# Reading a nanobody interface on a CpcS/CpeS chromophore lyase, one replacement at a time

## How the starting design sits

The target is a chromophore lyase of the CpcS/CpeS family, proteins that help attach bilin pigments to light-harvesting phycobiliproteins.

Target sequence: MVIVKHVTEFFEQSFGRWRSQRSGHHLAFSHFEEVRSTIDIEPLTAADPAVAELCHRYGVSAEAITHPFRMRWQGESDWEENATFEGSTVLVPVPDPGDATRGKLLRDQGYAETVAAVGEYAFGPDGTFVLFTDYERASAEERIWFATPNVRFRVSLIRTRDGAGVTTASFSSEIRALAK

The binder is a nanobody, and it begins here.

Starting design: EVQLVESGGGLVQPGGSLRLSCAASGRTSGIYMMAWFRQAPGQEREFVAGILVKRGKPLYADSVRGRFTNSRDNSKNTLYLQMNSLRAEDTAVYYCAAEEDNPLRRWMGFFVFTYWGQGTLVTVSS

Predicted complex (target, then binder):
Amino acid sequence: MVIVKHVTEFFEQSFGRWRSQRSGHHLAFSHFEEVRSTIDIEPLTAADPAVAELCHRYGVSAEAITHPFRMRWQGESDWEENATFEGSTVLVPVPDPGDATRGKLLRDQGYAETVAAVGEYAFGPDGTFVLFTDYERASAEERIWFATPNVRFRVSLIRTRDGAGVTTASFSSEIRALAK
Amino acid sequence: EVQLVESGGGLVQPGGSLRLSCAASGRTSGIYMMAWFRQAPGQEREFVAGILVKRGKPLYADSVRGRFTNSRDNSKNTLYLQMNSLRAEDTAVYYCAAEEDNPLRRWMGFFVFTYWGQGTLVTVSS
């Protein structure tokens, strides 16, 4: 078990390619969905135009951020055999001053959002990364931890804002893939 | 924008059948899923049936599986719900809804259903 309590260690260990399997339960439909995907987490710099634009949008100075990155995904759902989905987003961690255990996570619109979203993260005493993100029409609570440097788990709870309450609960295992 | 218009509701006896229609217009090429929800008096709105637009894959609530059939006519952008073996508990206002194809929603595994019709009443009574 790897206990990571600092934002820099968490994201440094997250960089790379991951093979993910998600088991989701769509509560509104009473149906399970299995999703398999490849996730690439690529470090960026503060000079990257997407990072600079996001910082400007939220009034955040380049000196306040750490380990900006791009996440890309490509996956398949057992609901749609022989079809793939894909997307990307840019994320910028902004630690609270003097506290590497909590902060904000800025996020651009990417392919998925019409409005950029801001998350709030904190590390638990056991090294679990806890993230709350408000999107335009939904919110997510995610808990992520490393079992080893090459194995991490994610538990997610999704709610919509339009009267449905909790709509999805999911568990993912993510295994680091070797470069080809 | 997408507009959805339901029709085909009415009064039917238990054991009877009814076919609902939902005509979609506007920017329909970006729809991932069309669905039927229903709301009985004093109840929360609940999912009834859906269909993945590109693949035609139907999804059903357990309470209607085997009795209801969801289908779509792509040439008319119309979603149908064939309701057979109707029961009193099927009495509700039935709504058509549409979910946009959105990479983050597919990645995160959530559905919003941004677009809704105004509903059509189905009454199952002796």
């Amino acid at each position: 078990m790897v206990i990571v309590k600092h934002v820099t260690e968490f994201f440094e260990q997250s960089f790379g390619r991951w093979r993910s399997q998600r088991s989701g339960h769509h509560l509104a439909f009473s149906h399970f969905e299995e999703v398999r995907s490849t996730i690439d987490i690529e470090p960026l710099t503060a000079a990257d135009p997407a990072v600079a634009e996001l910082c400007h949008r939220y009034g955040v100075s380049a000196e306040a951020i750490t380990h900006p990155f791009r996440m890309r995904w490509q996956g398949e759902s057992d609901w749609e055999e022989n079809a793939t989905f894909e997307g990307s987003t840019v994320l910028v961690p902004v630690p609270d001053p003097g506290d590497a255990t909590r902060g904000k996570l800025l996020r651009d619109q990417g392919y998925a959002e019409t409005v950029a979203a801001v998350g709030e993260y904190a590390f638990g005493p056991d090294g679990t990364f806890v993230l709350f993100t408000d999107y335009e029409r939904a919110s997510a609570e995610e808990r992520i931890w490393f079992a080893t440097p090459n194995v991490r788990f994610r538990v997610s709870l999704i709610r919509t804002r339009d009267g449905a309450g909790v709509t999805t609960a999911s568990f993912s295992s993510e295994i680091r893939a070797l470069a080809k | 924008e997408v507009q959805l218009v339901e029709s085909g509701g009415g009064l039917v006896q238990p054991g009877g059948s009814l076919r609902l229609s939902c005509a979609a217009s506007g920017r329909t090429s970006g729809i991932y899923m069309m669905a039927w929800f229903r709301q009985a008096p004093g109840q929360e709105r609940e999912f009834v049936a859906g269909i993945l637009v590109k693949r035609g894959k139907p999804l059903y609530a357990d309470s209607v599986r085997g009795r209801f059939t969801n289908s779509r006519d792509n040439s008319k952008n119309t979603l149908y719900l064939q309701m057979n073996s109707l029961r009193a508990e099927d009495t509700a206002v039935y709504y058509c809804a549409a979910e946009e194809d959105n990479p983050l929603r597919r990645w995160m595994g959530f559905f919003v259903f941004t677009y809704w019709g105004q509903g059509t009443l189905v009454t199952v009574s002796s």

Residues are numbered straight along each chain, not by an antibody scheme. Every structure here is computed, and every effect reported is a structure prediction model's judgement of the interface, not a measurement.

In the starting pose, CDR3 does most of the work. Binder W107 lies against target I39, M71 and W73, and its backbone hydrogen-bonds to R22. Binder F111 and F113 reach target F29, with F111 also touching W79. CDR2 covers W79 through L52, K57 and L59, while R55 rests on E80. From CDR1, Y32 hydrogen-bonds to E80 and M33 touches F29. So the target offers aromatic patches (F29, W79, W73, F85) bordered by acidic residues (E33, E80, E81, E86), with the basic R22 close by.

Each round modifies the working design, meaning the best one so far. The replacements come first, so you can guess before reading on.

## The E80 edge and the W73 patch

Round 1 is R55G, in CDR2. The arginine lies against target E80, an opposite charge. The interaction between the target and the R55G variant is predicted to be about unaffected, and the working design stays as it was. G55 has no lasting contact with the target, and the backbone hydrogen bond from G109 to H26 disappears too. The likely inference is that R55's contact with E80 carries little weight in this pose.

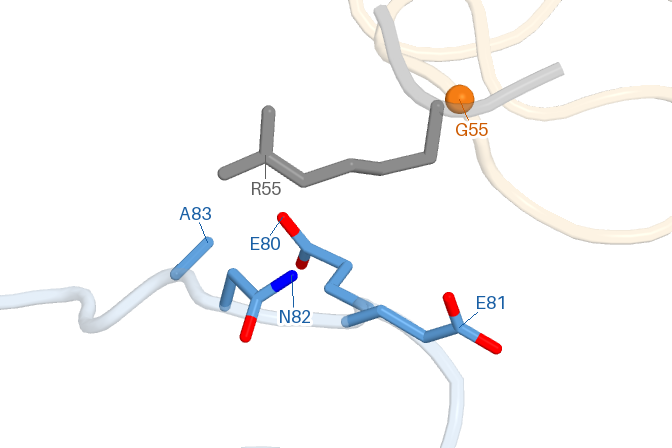
Close-up of R55G, with the old side chain in gray, the new one in orange and target residues E80, E81, N82 and A83 in blue. Only one of the repeated predictions is pictured each time, with dashes for its possible hydrogen bonds; some don't hold up in repeat predictions, and the text doesn't count them.

Round 2 is W107L, in the middle of CDR3, where the tryptophan covers I39, M71 and W73. Introduced into this binder, W107L is a predicted improvement for binding, and it is carried forward. L107 keeps the backbone hydrogen bond to R22 and now touches W73 and F85. Its neighbors join in: P103 gains a backbone hydrogen bond to W73 and contact with its side chain, and L104 reaches W73 as well. A plausible reading is that a smaller hydrophobic side chain leaves room for these neighbors.

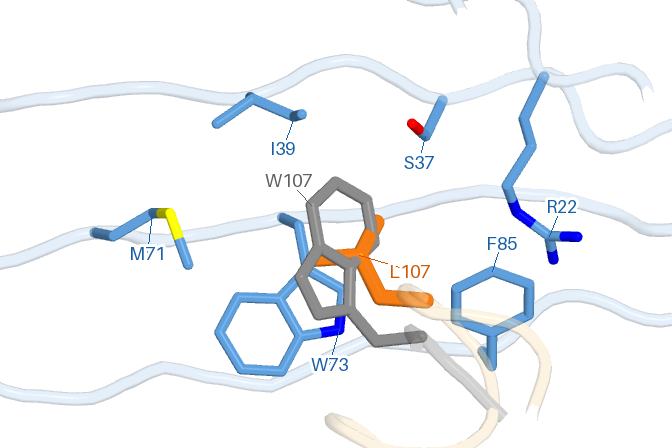
Close-up of W107L, with target residues R22, S37, I39, M71, W73 and F85.

Round 3 is Y32T, in CDR1. The tyrosine hydrogen-bonds to target E80 and rests against it. Binding to the target is what the model examines for the Y32T variant, and the predicted result is a loss relative to the working design, which stays in place. T32 makes no steady contact. L59 picks up F29, but K57 loses W79 and L107 loses F85. Threonine is probably too small to replace what tyrosine does at E80.

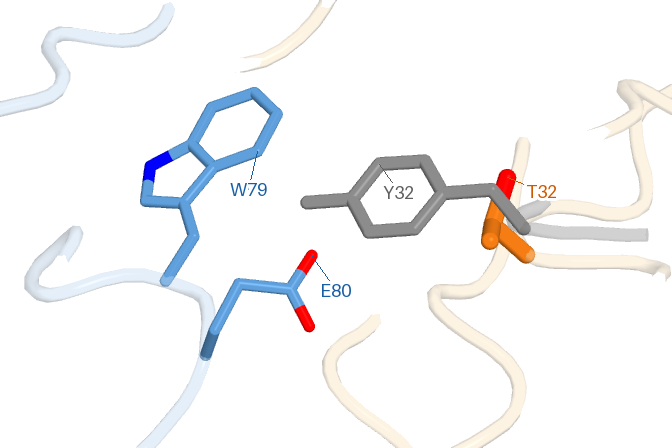
Close-up of Y32T, with target residues W79 and E80.

## CDR3 beside R22, CDR2 over W79

Round 4 pairs two CDR3 replacements, P103V/G109Y. P103 makes a backbone hydrogen bond to W73 and touches W73 and E86; G109 has slight contact with R22, H26 and T168. Expected effect on affinity, P103V/G109Y: strongly detrimental. The pair is dropped. The whole pose shifts, V103 ends up with faint contact to A112 and E113, and Y109 lies against R22, V35 and F85. R55 gains hydrogen bonds to the backbones of D78 and W79, yet L104 loses W73 and R106 loses both R22 and F85. The bulk of tyrosine where glycine was may be to blame, but the pair can't be separated.

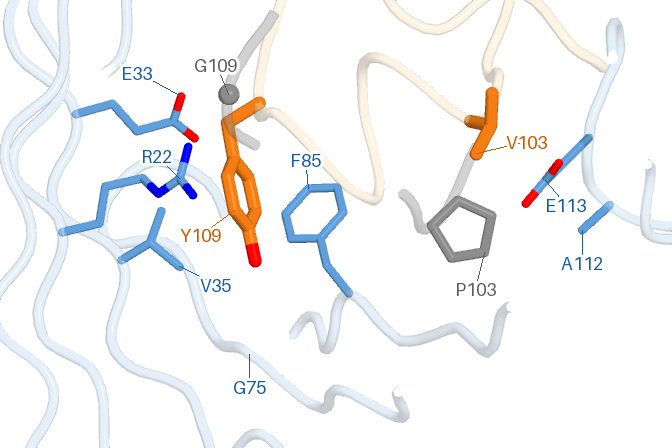
Close-up of P103V/G109Y, with target residues R22, E33, V35, G75, F85, A112 and E113.

Round 5 stays in CDR2 with L52Y/L59H. L52 covers target W79, and L59 covers H31 and W79. Were the binder to take on L52Y/L59H, the predicted result would be a large loss of binding, so the working design is unchanged. On paper the contacts look healthy: Y52 touches W79 and E80, H59 still touches H31 and W79, and K57 adds E81. The contacts don't explain this drop, and nothing here says which replacement matters more.

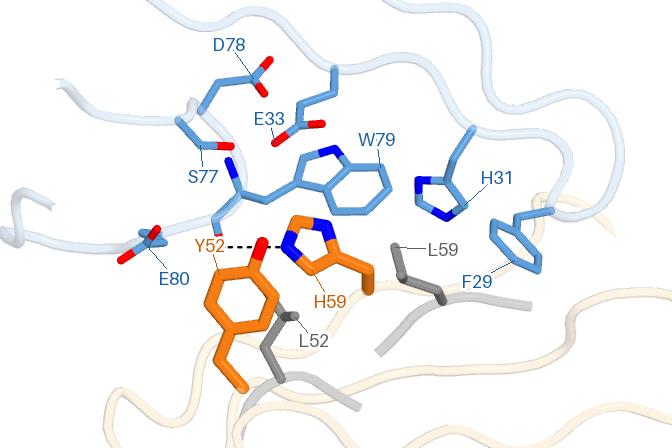
Close-up of L52Y/L59H, with target residues F29, H31, E33, S77, D78, W79 and E80.

Round 6 is G109R, at the CDR3 glycine with slight contact to R22, H26 and T168. The calculations indicate that G109R strongly disfavors complex formation with the target, and it is not kept. This one is instructive, because R109 forms salt bridges with E33 and E80 and a hydrogen bond to S77. Meanwhile R106 loses its backbone hydrogen bond to R22, and M108 loses E142. One possible cost is placing a second positive charge in the neighborhood of target R22.

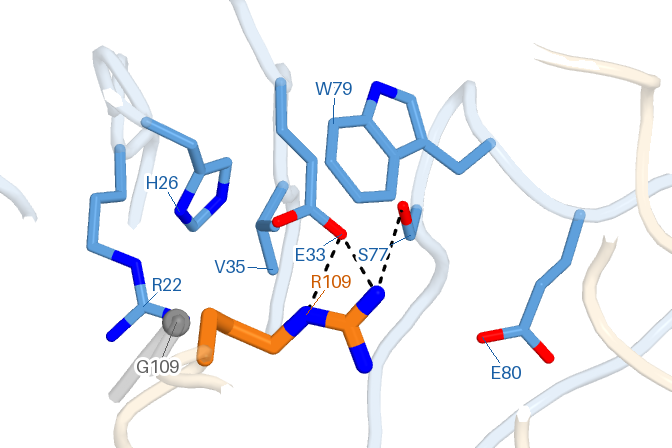
Close-up of G109R, with target residues R22, H26, E33, V35, S77, W79 and E80.

## The far end of CDR3

Round 7 is F113S, where the phenylalanine touches target F29. The interaction between the target and the F113S variant is predicted to suffer badly, and the working design stands. The model can't place S113 reliably, so there are no new contacts to interpret. A small polar side chain is a poor substitute for a large aromatic one, which is the simplest inference.

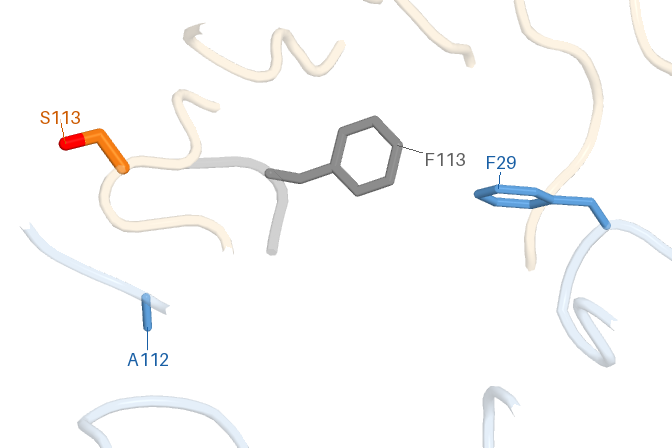
Close-up of F113S, laid onto the earlier design's pose, with target residues F29 and A112.

Round 8 is V112L, next door, where the valine rests against target R137. Introduced into this binder, V112L is predicted to be a neutral change for binding, so it isn't adopted. L112 has light contact with Y111, A112 and R137. Both side chains are aliphatic and similar in size, which fits the lack of effect.

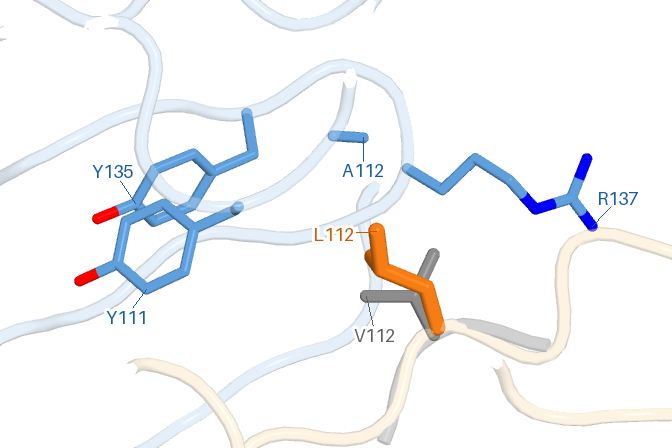
Close-up of V112L, with target residues Y111, A112, Y135 and R137.

Round 9 combines P103F/F113E. P103 holds W73 by a backbone hydrogen bond and also touches E86; F113 sits on F29. Binding to the target is examined for the P103F/F113E variant, and the predicted result is a large loss relative to the working design, which carries on unchanged. Neither new residue can be placed with any confidence. A charged glutamate is unlikely to replace phenylalanine near F29, but the share owed to P103F is unknown.

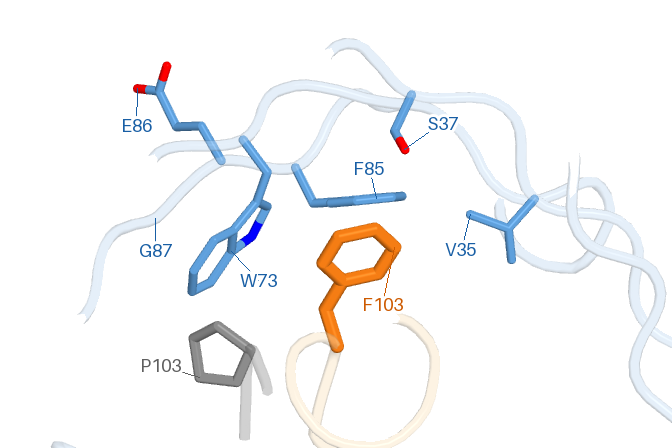
Close-up of P103F, with target residues V35, S37, W73, F85, E86 and G87.

## CDR2 on W79, CDR1 near E80

Round 10 is K57L, in CDR2, where the lysine lies along target W79. Expected effect on affinity, K57L: beneficial. It joins the working design. L57 still covers W79, and R55 now hydrogen-bonds to the backbone of W79. Leucine probably suits an aromatic surface better than a charged lysine does, since it is hydrophobic throughout.

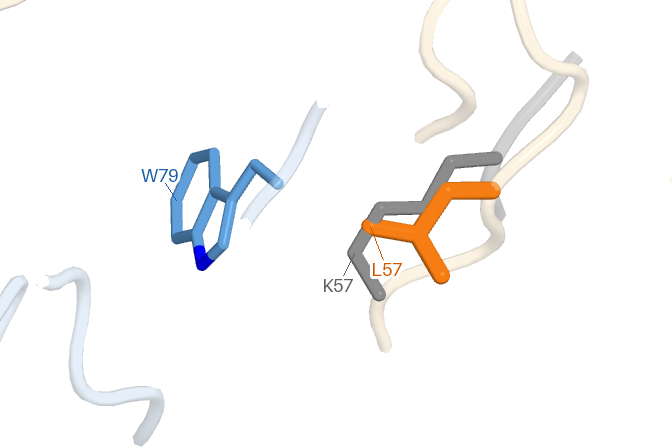
Close-up of K57L, with target residue W79.

Round 11 pairs R55T/P103R. By now R55 is busier than at the start: it hydrogen-bonds to the backbones of D78 and W79, forms a salt bridge with E81, and touches W79 and E80. P103 still holds W73 and touches E86. Were the binder to take on R55T/P103R, the predicted result would be a loss of binding, and the pair is set aside. T55 keeps just E80, while R103 touches E86 and G87 but gives up W73. R106 gains a salt bridge with E80, which evidently doesn't compensate. Losing R55's polar contacts and P103's hold on W73 could each contribute; the pair doesn't say how much.

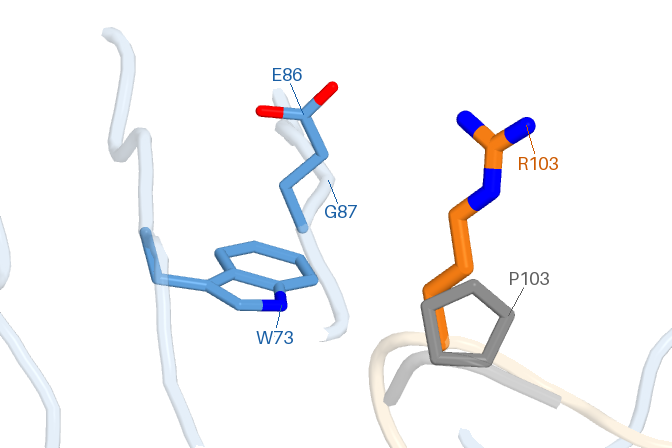
Close-up of P103R, with target residues W73, E86 and G87.

Round 12 is Y32R/G109Q. Y32 hydrogen-bonds to E80, and G109 makes a backbone hydrogen bond to T168. The calculations indicate that Y32R/G109Q favors complex formation with the target, and both replacements are carried forward. R32 grazes E80. Q109 does much more: its side chain hydrogen-bonds to the backbones of R22, G24 and E33, it lies against R22, E33 and V35, and the backbone bond to T168 survives. R106 gains a salt bridge with E80, E44 reaches A164, and P103 reaches G87. There are losses as well: the backbone bonds from R106 and L107 to R22, and F113's contact with F29. Glutamine, polar but uncharged, looks the likelier contributor from its contacts, though the two were never tested apart.

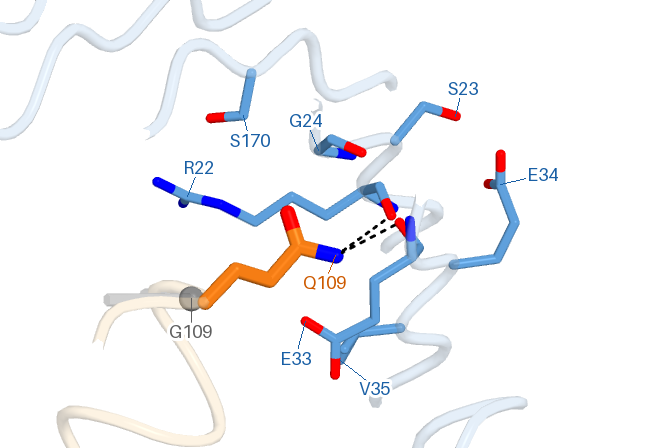
Close-up of G109Q, with target residues R22, S23, G24, E33, E34, V35 and S170.

## Loop tips and the F29/W79 surface

Round 13 is K54I/N102W. K54, in CDR2, lightly touches E80 and A83; N102, in CDR3, lightly touches Y111. The interaction between the target and the K54I/N102W variant is predicted to suffer, and the working design stays. I54 retains a trace of E80, and W102 settles against T114. F113 regains F29, but E44 loses A164 and P103 loses G87. Removing a positive charge near E80 may hurt, though the pair leaves that open.

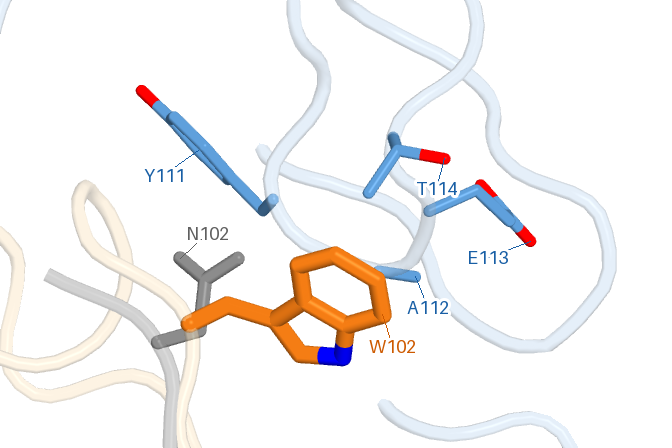
Close-up of N102W, with target residues Y111, A112, E113 and T114.

Round 14 is L59M, in CDR2, where the leucine covers F29, H31 and W79. Introduced into this binder, L59M is predicted to be roughly neutral for binding, and it is not adopted. M59 touches the same three residues, and F113 regains F29. One flexible hydrophobic side chain seems to stand in for another here.

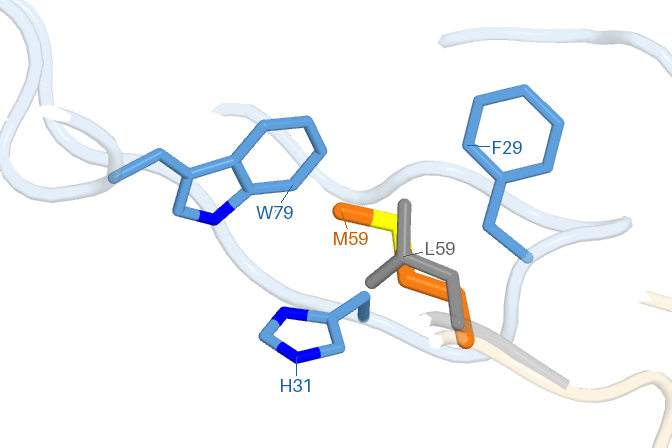
Close-up of L59M, with target residues F29, H31 and W79.

Round 15, L107W/Q109G, restores the starting residues at two positions. L107 touches W73 and F85; Q109 has its network of bonds to R22, G24, E33 and T168. Binding to the target is examined for the L107W/Q109G variant, and the predicted result is a loss relative to the working design, which is retained. W107 returns to I39, M71 and W73 with its backbone bond to R22, and G109 has faint contact with R22, H26 and T168. P103 loses both W73 and E86. The missing glutamine bonds are a reasonable suspect, as is the bulkier tryptophan crowding P103.

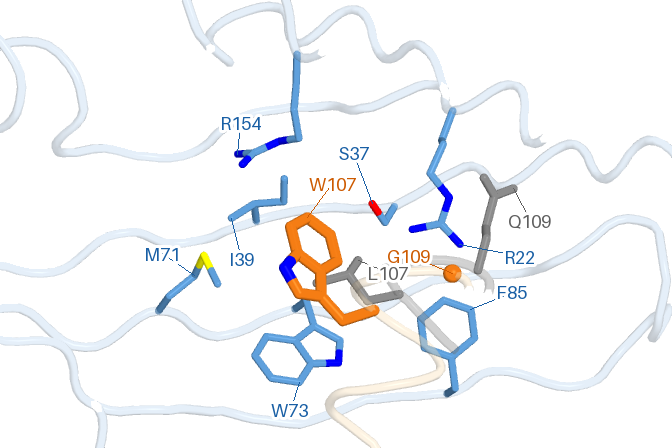
Close-up of L107W/Q109G, with target residues R22, S37, I39, M71, W73, F85 and R154.

Round 16 is F111D, in CDR3, where the phenylalanine touches H26, F29 and W79. Expected effect on affinity, F111D: severely detrimental. It is rejected. D111 does find hydrogen bonds to H26 and T168 and touches F29 and V166, and R32 forms salt bridges with E33 and E80. But L57 loses W79, and R106 loses its salt bridge with E80. A small charged group is probably a bad trade for an aromatic ring beside F29 and W79.

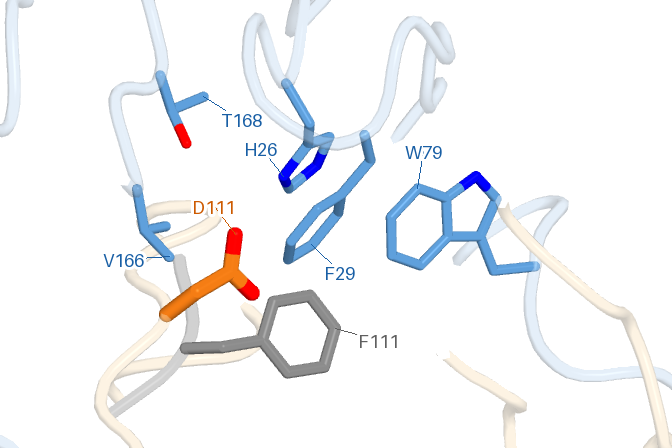
Close-up of F111D, with target residues H26, F29, W79, V166 and T168.

## The W73 side of CDR3

Round 17 is L104M, where the leucine touches W73 and Y111. Were the binder to take on L104M, the predicted result would be essentially no change in binding, so the working design keeps its leucine. M104 holds W73 and trades Y111 for T89. Both side chains are hydrophobic and comparable in size.

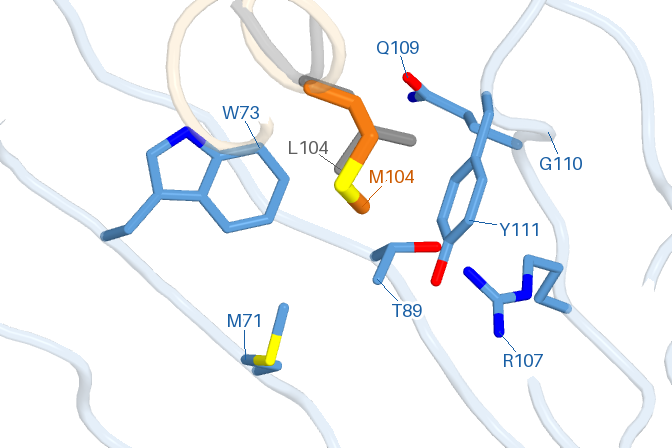
Close-up of L104M, with target residues M71, W73, T89, R107, Q109, G110 and Y111.

Round 18 is R105Y/L107N. R105 hydrogen-bonds to the backbone of Y111 and lies against it; L107 covers W73 and F85. The calculations indicate that R105Y/L107N strongly disfavors complex formation with the target, and neither is kept. Y105 moves to E113 and Y135. N107 regains the backbone bond to R22 and keeps W73, but loses F85, and P103 lets go of W73 and G87. Polar asparagine is a doubtful fit between two aromatics, though R105Y may share the blame.

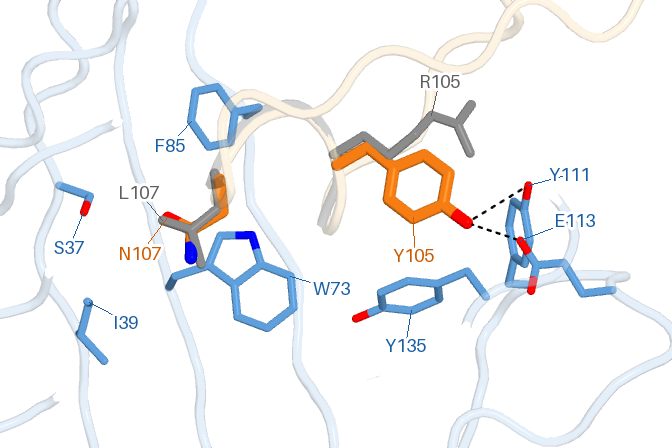
Close-up of R105Y/L107N, with target residues S37, I39, W73, F85, Y111, E113 and Y135.

## The final design

The best design overall is therefore the one from round 12, carrying Y32R, K57L, W107L and G109Q. It is predicted to bind far better than the start, in a confidently modelled pose.

Final design: EVQLVESGGGLVQPGGSLRLSCAASGRTSGIRMMAWFRQAPGQEREFVAGILVKRGLPLYADSVRGRFTNSRDNSKNTLYLQMNSLRAEDTAVYYCAAEEDNPLRRLMQFFVFTYWGQGTLVTVSS

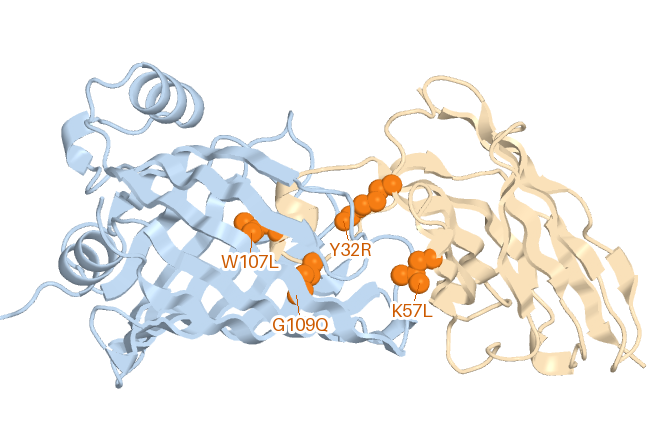
The whole final complex, with the target in pale blue, the binder in pale orange and the side chains that differ from the start as orange spheres.

## What this target wants from a binder

The predictions favor hydrophobic side chains over the target's aromatic patches. On W79 and F29, that means leucine at 57, leucine or methionine at 59, and phenylalanine at 111. Keep phenylalanine at 113 too: serine there is predicted to be very costly, even though F113's contact with F29 comes and goes. At W73 and F85, leucine at 107 is favored over tryptophan, and position 104 accepts leucine or methionine. Proline at 103 is worth keeping, with the caveat that its replacements were only tried in pairs.

Beside R22, position 109 favors a neutral hydrogen-bonding side chain such as glutamine, and arginine is strongly disfavored. Along the acidic edge, tyrosine or arginine at 32 is compatible with good predictions, while threonine is not. R55 looked dispensable at first, but it later gained contacts, so that early result may not carry over.

Avoid putting polar or charged groups against the aromatic patches, and don't judge a replacement by its new bonds alone. G109R and F111D both gained salt bridges or hydrogen bonds, and both are predicted to bind far worse.